Edits to an antibody Fv against a bacterial DUF433 protein

The target is a bacterial DUF433 domain-containing protein. Its modelled binding site spans helices and adjoining loops, with aromatic, polar and charged side chains close together.

Target sequence: MSTDVVRSVLVSRDPEVHSGDAVFLGTRVPVNTLVDYLKGGNTIDDFLENFPSVRRDQAMAALELLREVLLSE

Starting Fv: VH: EVQLVESGGGLVQPGGSLRLSCAASGFNLRFSWMNWVRQAPGKGLEWVGQIKLKQNGYTTHYAESVKGRFTISRDDSKNSLYLQMNSLKTEDTAVYYCARANNEHNDLLYWGQGTTVTVSS VL: DIVMTQTPLSLSVTPGQPASISCKSSQSLLDSDGNTLLNWVLQKPGQSPQRLIYEASNRYSGVPDRFSGSGSGTDFTLKISRVEAEDVGVYYCMQTLKGTTFGQGTKLEIK

In silico complex, binder last:
Amino acid sequence: MSTDVVRSVLVSRDPEVHSGDAVFLGTRVPVNTLVDYLKGGNTIDDFLENFPSVRRDQAMAALELLREVLLSE
Amino acid sequence: EVQLVESGGGLVQPGGSLRLSCAASGFNLRFSWMNWVRQAPGKGLEWVGQIKLKQNGYTTHYAESVKGRFTISRDDSKNSLYLQMNSLKTEDTAVYYCARANNEHNDLLYWGQGTTVTVSS
Amino acid sequence: DIVMTQTPLSLSVTPGQPASISCKSSQSLLDSDGNTLLNWVLQKPGQSPQRLIYEASNRYSGVPDRFSGSGSGTDFTLKISRVEAEDVGVYYCMQTLKGTTFGQGTKLEIK
Repeated sequence: MSTDVVRSVLVSRDPEVHSGDAVFLGTRVPVNTLVDYLKGGNTIDDFLENFPSVRRDQAMAALELLREVLLSE
Repeated sequence: EVQLVESGGGLVQPGGSLRLSCAASGFNLRFSWMNWVRQAPGKGLEWVGQIKLKQNGYTTHYAESVKGRFTISRDDSKNSLYLQMNSLKTEDTAVYYCARANNEHNDLLYWGQGTTVTVSS
Repeated sequence: DIVMTQTPLSLSVTPGQPASISCKSSQSLLDSDGNTLLNWVLQKPGQSPQRLIYEASNRYSGVPDRFSGSGSGTDFTLKISRVEAEDVGVYYCMQTLKGTTFGQGTKLEIK
């Protein structure tokens, strides 16, 4: 499955939501917020507790996509 | 584990001022919307106000009953939340709780033990 | 301001029996994204408040499944299917759509 297909079902962009930033599909939560939480020393569970509109499978899919991109030759 | 510890309560005369502190541990304050909630003796819970994140411009909102007299601030480097209370009235007598919220809908996730403020002549 | 009205204000229940608490808001708690911004909070005797339910019907982790929330718009209900001694305390509904407002509280006692 291509990264473009995964991205298209994982994120959405709407000018009315965070000025069009990429958010988790069906939410108003920027994908960058997950990155900021992890860089700040928080766990996935901490993130999900603070942003309950995001499902665990969505957050995990974002991390899987990062792995696929970085490990691709 | 998340812990919130309020301090700075005490006895103060009407018209006086008092500053409450809330020390957070077990999480980074800089990632959470924070609230103050109070409870007058024998009464129910009353929301006092909230403060959002640096990325939200530290926006604050207050209940009408305290607007203009109370100021919420935070020092993320000290993992601490503050409530400055000015022009105190006897009606402000209460236990004051700090509360950590989620950042979507301000649902209150964790509460401190509270600190007691008594405003009396 | 959104006014939250709870009924009853006091409830005395035989252990093992169900309990039901009503909460009505003066205006709809539905936000522009379709979320219902209604929470339930419990304050046990001598303790700080603790979270129970968010978005009308979702239990927080660690909340027993005998607690259930329902409702939409302006009418909400908290049910306890089988009341236990540890359930005594004051239950508050709380809206977060416009500022934050609590109901008056419902005191649950065991008889």

Binder residues are marked HC (heavy chain) or LC (light chain), and unmarked residues belong to the target. Numbering is sequential along each chain and follows no antibody scheme. All structures, gains, losses and neutral effects are computational estimates, not measurements.

1. The edits to the starting design are HC Glu104 to Val, HC Leu109 to Tyr and LC Asp33 to Glu. HC Glu104 lies against Val29 and Phe51 and hydrogen-bonds to Ser53, HC Leu109 touches Glu49, and LC Asp33 forms a salt bridge with Arg28. The model predicts greatly impaired binding. No reliable pose emerges, but valine's inability to form side-chain hydrogen bonds with Ser53 is a plausible cause.

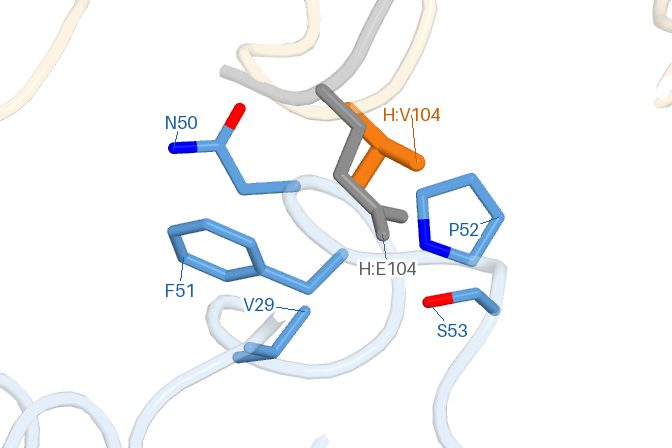
HC Glu104 to Val, overlaid on the earlier pose near Val29, Phe51 and Ser53, with the old side chain gray, the new one orange and target residues blue. In every panel, a dashed line is a polar contact in that particular model; the text goes by what most predictions agree on, which may be fewer bonds.

2. This variant changes HC Arg30 to Gln, HC Tyr110 to His and LC Tyr54 to Phe. The old residues respectively graze Gly40, hydrogen-bond to Glu49 and rest on Pro52. If tested, it should come out far behind the starting design. Its placement is uncertain, though the shorter histidine may fail to reach Glu49.

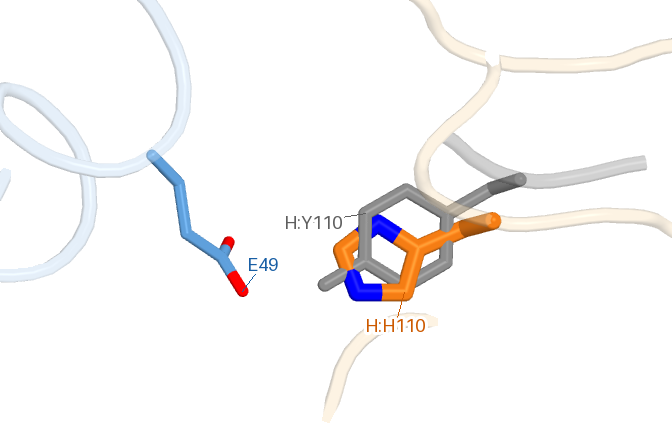
HC Tyr110 to His, shown with Glu49.

3. HC Asn103 to Val, in CDR-H3, comes with HC Gln55 to Lys, LC Asn35 to Tyr and LC Leu97 to Val. Only HC Asn103 has steady contacts, touching Phe51 and hydrogen-bonding to Tyr37 and the Asn50 backbone. Engagement is predicted to be enhanced. HC Val103 gives up the Tyr37 bond but keeps the backbone pairing, LC Tyr35 reaches Ser53, and HC Glu104 gains a backbone bond to Asn50. A nonpolar side chain may suit Phe51, although no edit is isolated. All four are carried forward.

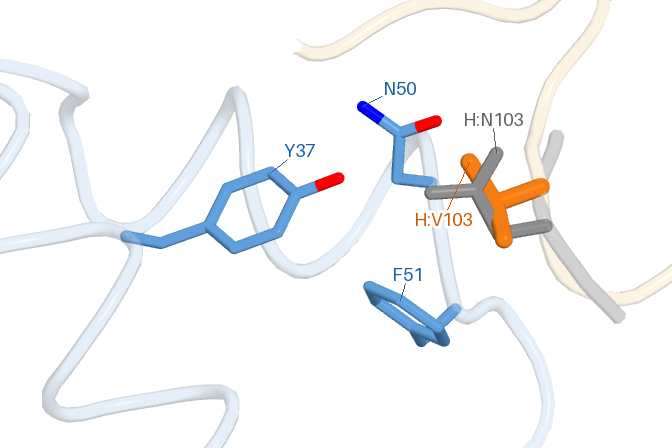
HC Asn103 to Val, shown with Tyr37, Asn50 and Phe51.

4. The edits are HC Arg30 to Gly, HC Asp107 to Ser, LC Asp31 to Asn and LC Val97 to Leu. HC Arg30 now hydrogen-bonds to the Gly40 backbone, HC Asp107 brushes Pro52, and neither LC residue has a lasting contact. Versus the best design so far, this is predicted to be an about equally good binder. The new residues make no steady contacts, suggesting that the Gly40 bond is dispensable. The edits are not kept.

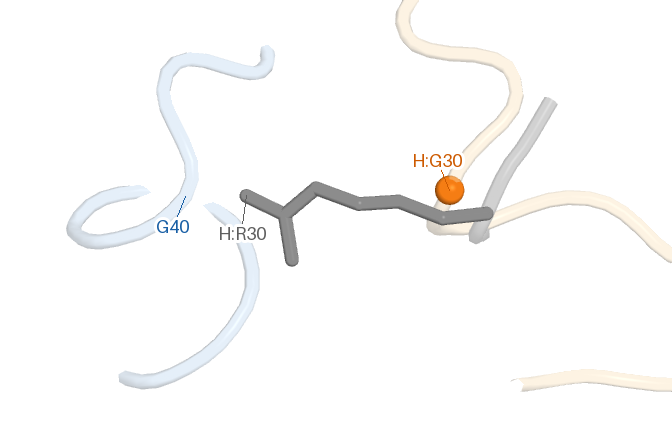
HC Arg30 to Gly, shown with Gly40.

5. CDR-H3 takes HC Asn102 to Asp, HC Val103 to Leu and HC Asp107 to Ser. HC Asn102 bonds to the Glu49 backbone, HC Val103 contacts Asn50 and Phe51, and HC Asp107 skims Pro52. The computed result is severely impaired binding. No dependable structure is available, but an acid near Glu49 may be repelled, and leucine may crowd the backbone pairing with Asn50.

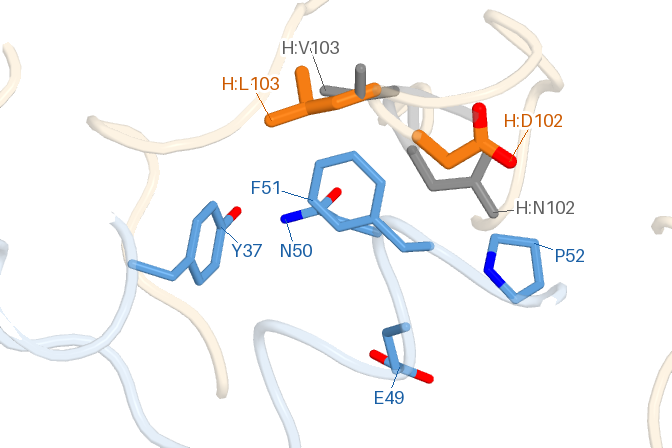
HC Val103 to Leu and HC Asn102 to Asp, shown with Glu49, Asn50 and Phe51.

6. This variant combines HC Phe31 to His, HC Arg100 to Tyr, LC Asp33 to Trp and LC Glu55 to Trp. HC Phe31 lies against Tyr37, Gly40 and Asn42, HC Arg100 pairs with Glu49, LC Asp33 pairs with Arg28, and LC Glu55 grazes Pro52. It is expected to finish far behind the best design so far. The model cannot place it reliably, perhaps because bulky neutral rings replace the charges facing Glu49 and Arg28.

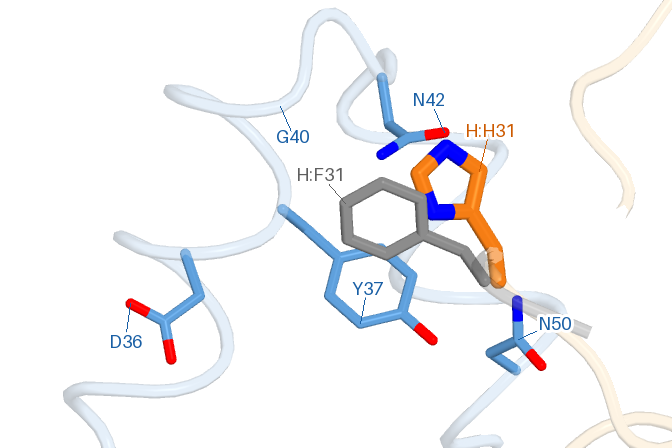
HC Phe31 to His, overlaid on the earlier pose near Tyr37, Gly40 and Asn42.

7. The edits are HC Arg30 to Gly, HC Trp33 to Val and LC Asp31 to Asn. Only HC Arg30 holds the target steadily, at the Gly40 backbone. With these edits, modelled engagement is enhanced. The new residues make no lasting contacts, while HC Val103 settles against Asn50 and HC Asn28 loses a bond to Asn42. Comparison with variant 4 points to removal of the bulky tryptophan, though that variant carries other edits and the contacts offer no clear explanation. All three edits are kept.

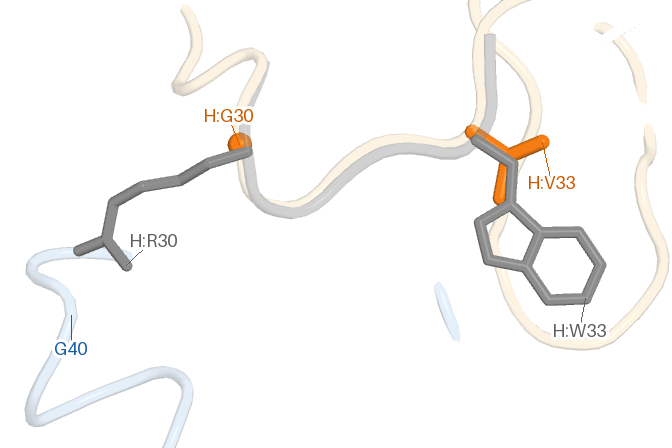
HC Arg30 to Gly and HC Trp33 to Val, shown with Gly40.

8. HC Phe31 to Met comes with HC Ser32 to Ala and HC Leu53 to Asp. HC Phe31 touches Tyr37, Gly40 and Asn42, while the other two have no steady partner. Versus the best design so far, this is predicted to be the stronger binder. HC Met31 lies along Tyr37, Asn42 and Asp46, and its backbone bonds to Asn50. HC Lys55 gains a salt bridge with Asp36, and HC Asn28 regains Asn42. HC Asp53 has no steady contact itself but may help orient the nearby lysine in CDR-H2. All three edits are carried forward.

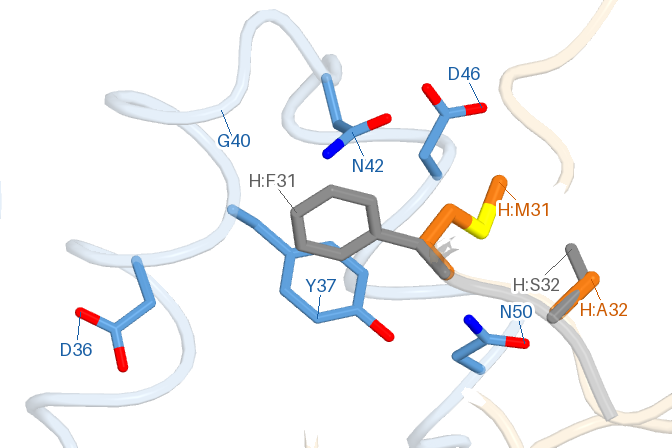
HC Phe31 to Met and HC Ser32 to Ala, shown with Tyr37, Asn42, Asp46 and Asn50.

9. The edits are HC Lys55 to Tyr, HC Glu104 to Leu and LC Tyr35 to Lys. HC Lys55 pairs with Asp36, HC Glu104 bonds to Asn50 and Ser53, and LC Tyr35 rests on Ser53. The model predicts greatly impaired binding. The pose is unresolved, but tyrosine cannot keep the salt bridge, nor leucine the Ser53 bonds, and either loss may contribute.

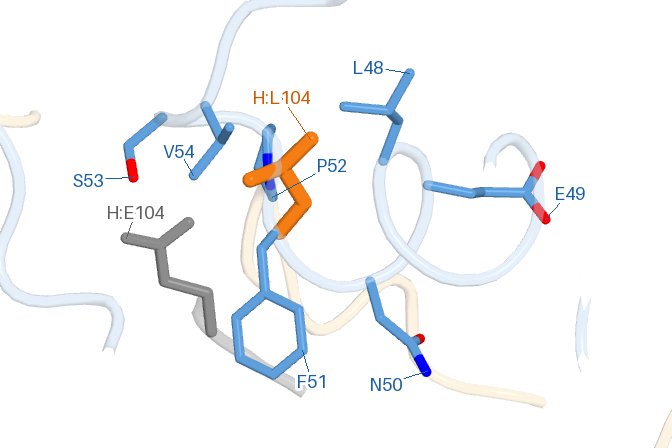
HC Glu104 to Leu, overlaid on the earlier pose near Asn50, Phe51, Pro52 and Ser53.

10. This variant changes HC Met31 to Phe, HC Asp53 to Leu, LC Tyr35 to Asn and LC Val97 to Leu. HC Met31 touches Tyr37, Asn42 and Asp46, LC Tyr35 touches Ser53, and the others lack steady contacts. If tested, it should fall far behind the best design so far. HC Phe31 resumes its earlier contacts, LC Asn35 leaves Ser53, and the links from HC Lys55 to Asp36 and HC Asn28 to Asn42 disappear. These indirect losses may account for part of the drop.

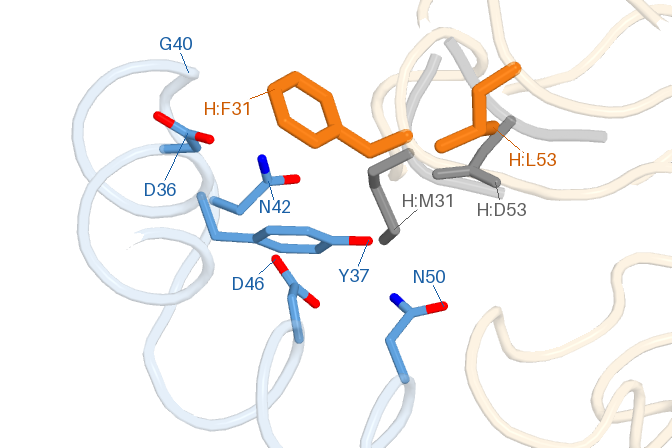
HC Met31 to Phe and HC Asp53 to Leu, shown with Asp36, Tyr37 and Asn42.

11. The edits are HC Met31 to Phe, HC Ala32 to Ser, HC Asn102 to Asp and HC Val103 to Asn. HC Met31 lies on the Tyr37 patch, HC Ala32 has no steady partner, and the CDR-H3 pair covers Asn50 through Pro52. Engagement is predicted to be strongly impaired. HC Asp102 keeps its packing, HC Asn103 bonds to Tyr37, HC Phe31 trades Asp46 for Gly40, and HC Asn28 loses Asn42. Contacts explain little here, although an acid near Glu49 is a possible liability shared with variant 5.

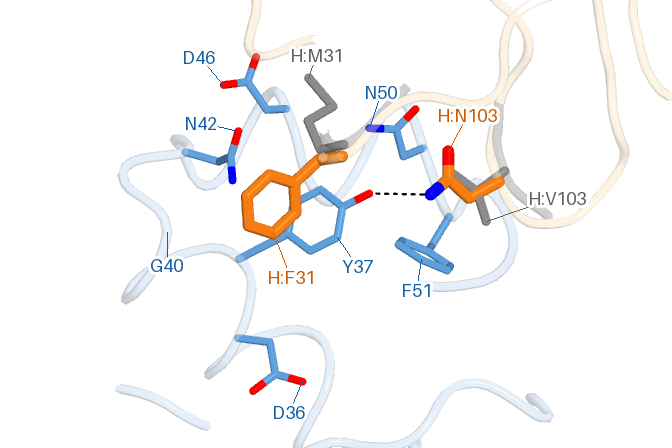
HC Met31 to Phe and HC Val103 to Asn, shown with Tyr37, Asn50 and Phe51.

12. This variant combines HC Asn28 to Thr, HC Leu109 to Asp, HC Tyr110 to Thr and LC Tyr35 to His. HC Asn28 bonds to Asn42, HC Leu109 and HC Tyr110 press against Glu49, and LC Tyr35 meets Ser53. Versus the best design so far, it is predicted to be a much weaker binder. No trustworthy pose results, possibly because Glu49 loses its tyrosine partner and faces a like charge.

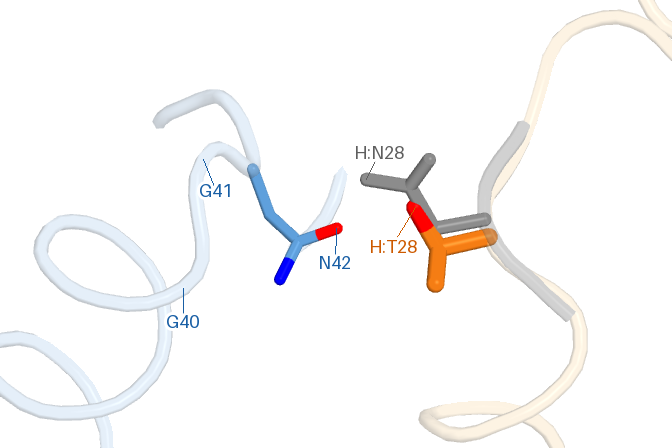
HC Asn28 to Thr, overlaid on the earlier pose near Gly40, Gly41 and Asn42.

13. The edits are HC Met31 to Phe, HC Asn102 to Ser, HC Asp107 to Asn and LC Ala56 to Val. HC Met31 covers the Tyr37 patch, HC Asn102 touches Asn50 and Pro52, HC Asp107 brushes Pro52, and LC Ala56 has no lasting contact. The model gives essentially unaltered binding. HC Phe31 still covers Tyr37 and HC Ser102 still meets Asn50, although the links from HC Asn28 to Asn42 and HC Arg100 to Glu49 lapse. Phenylalanine alone therefore seems unlikely to explain variants 10 and 11. The edits are not kept.

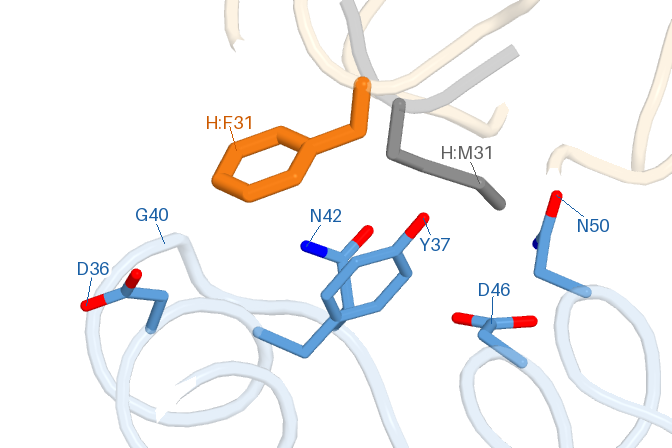
HC Met31 to Phe, shown with Tyr37, Gly40, Asn42 and Asp46.

14. This variant changes HC Arg100 to Gln, HC Tyr110 to Ala and LC Asp33 to Arg. Both old HC residues hold Glu49, and LC Asp33 pairs with Arg28. It is expected to come out far behind the best design so far. Neither new HC residue holds Glu49, and LC Arg33 puts a positive charge against Arg28. Repulsion and the weakened grip on Glu49 probably add together.

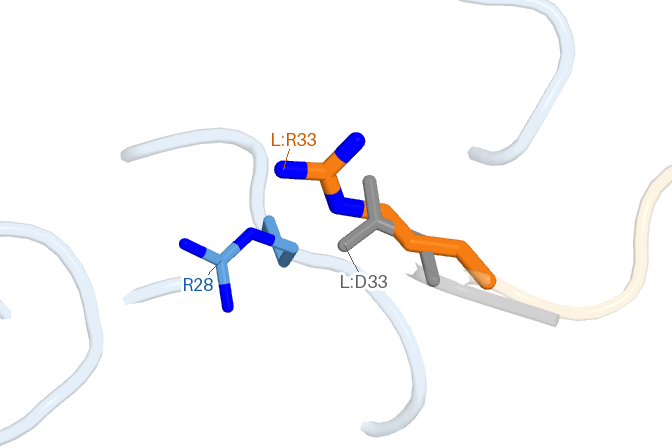
LC Asp33 to Arg, shown with Arg28.

15. The edits are HC Arg100 to Tyr, HC Asn102 to Thr, HC Val103 to Asn and LC Asp33 to Ile. The old HC residues line Glu49 through Pro52, and LC Asp33 binds Arg28. Predicted engagement is sharply impaired. The complex cannot be modelled with confidence, but as in variant 6, removing the charged partners of both Glu49 and Arg28 is a plausible cause.

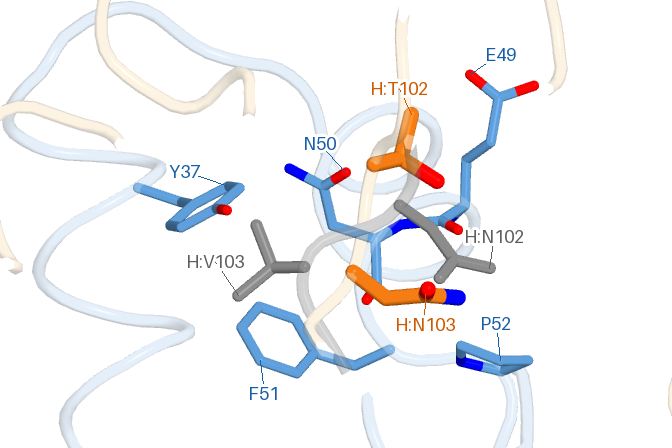
HC Val103 to Asn and HC Asn102 to Thr, overlaid on the earlier pose near Tyr37, Asn50 and Phe51.

16. This variant takes HC Asn102 to Ser, HC Glu104 to Ser and LC Asp33 to Glu. HC Asn102 touches Asn50 and Pro52, HC Glu104 runs along Asn50 through Ser53, and LC Asp33 pairs with Arg28. Versus the best design so far, it is computed to be a far weaker binder. Its pose is uncertain. Since variant 13 tolerates HC Ser102, a likelier cause is HC Ser104, which may be too short to reach Ser53.

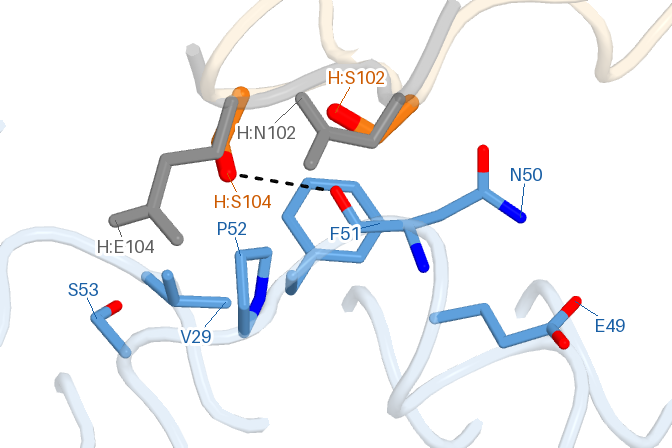
HC Glu104 to Ser and HC Asn102 to Ser, shown with Asn50, Pro52 and Ser53.

17. The edits are HC Lys55 to His, HC Arg100 to Lys, HC Asn102 to Met and LC Asp33 to Glu. The old charged residues pair with Asp36, Glu49 and Arg28 respectively, and HC Asn102 touches Asn50 and Pro52. The model predicts impaired binding. HC Met102 and LC Glu33 preserve their predecessors' contacts, but HC His55 only grazes Thr33, and HC Lys100 only skims Glu49 and Asn50. The lost HC salt bridges may explain the decline, along with HC Met31 shifting away from Asn42 and Asp46.

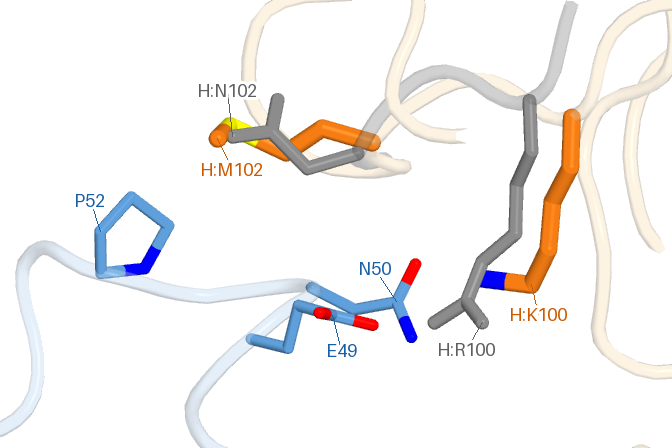
HC Asn102 to Met and HC Arg100 to Lys, shown with Glu49, Asn50 and Pro52.

The best design overall is variant 8, which includes the edits of variants 3 and 7 and is predicted to bind far better than the starting Fv.

Final Fv: VH: EVQLVESGGGLVQPGGSLRLSCAASGFNLGMAVMNWVRQAPGKGLEWVGQIKDKKNGYTTHYAESVKGRFTISRDDSKNSLYLQMNSLKTEDTAVYYCARANVEHNDLLYWGQGTTVTVSS VL: DIVMTQTPLSLSVTPGQPASISCKSSQSLLNSDGYTLLNWVLQKPGQSPQRLIYEASNRYSGVPDRFSGSGSGTDFTLKISRVEAEDVGVYYCMQTVKGTTFGQGTKLEIK

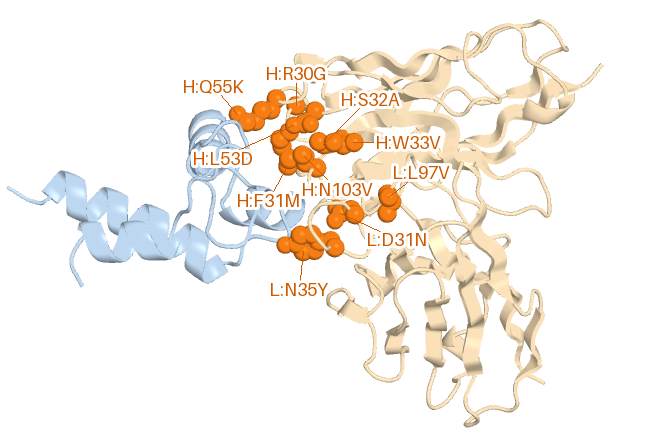
The final complex, with the target pale blue, the binder pale orange and side chains that differ from the start as orange spheres.

The predictions favor a CDR-H3 that follows the target from Glu49 to Ser53 and pairs its backbone with Asn50. They favor compact, nonpolar HC Val103 against Phe51, and HC Glu104 as a long hydrogen-bond acceptor for Ser53. HC position 102 appears to suit a neutral residue such as Asn or Ser. Around this core, they favor complementary charges: an acid at LC position 33 for Arg28, HC Lys55 for Asp36, and HC Arg100 and LC Arg51 for Glu49, supported by HC Leu109 and HC Tyr110. Met or Phe at HC position 31 covers Tyr37, and LC Tyr35 adds packing at Ser53. HC Val33 and HC Asp53 accompany predicted gains and may act indirectly.

The predictions disfavor short or nonpolar replacements for HC Glu104, replacement of HC Tyr110, acids near Glu49, and a positive or hydrophobic residue facing Arg28. Because every variant carries several edits, each of these preferences is an inference from combinations.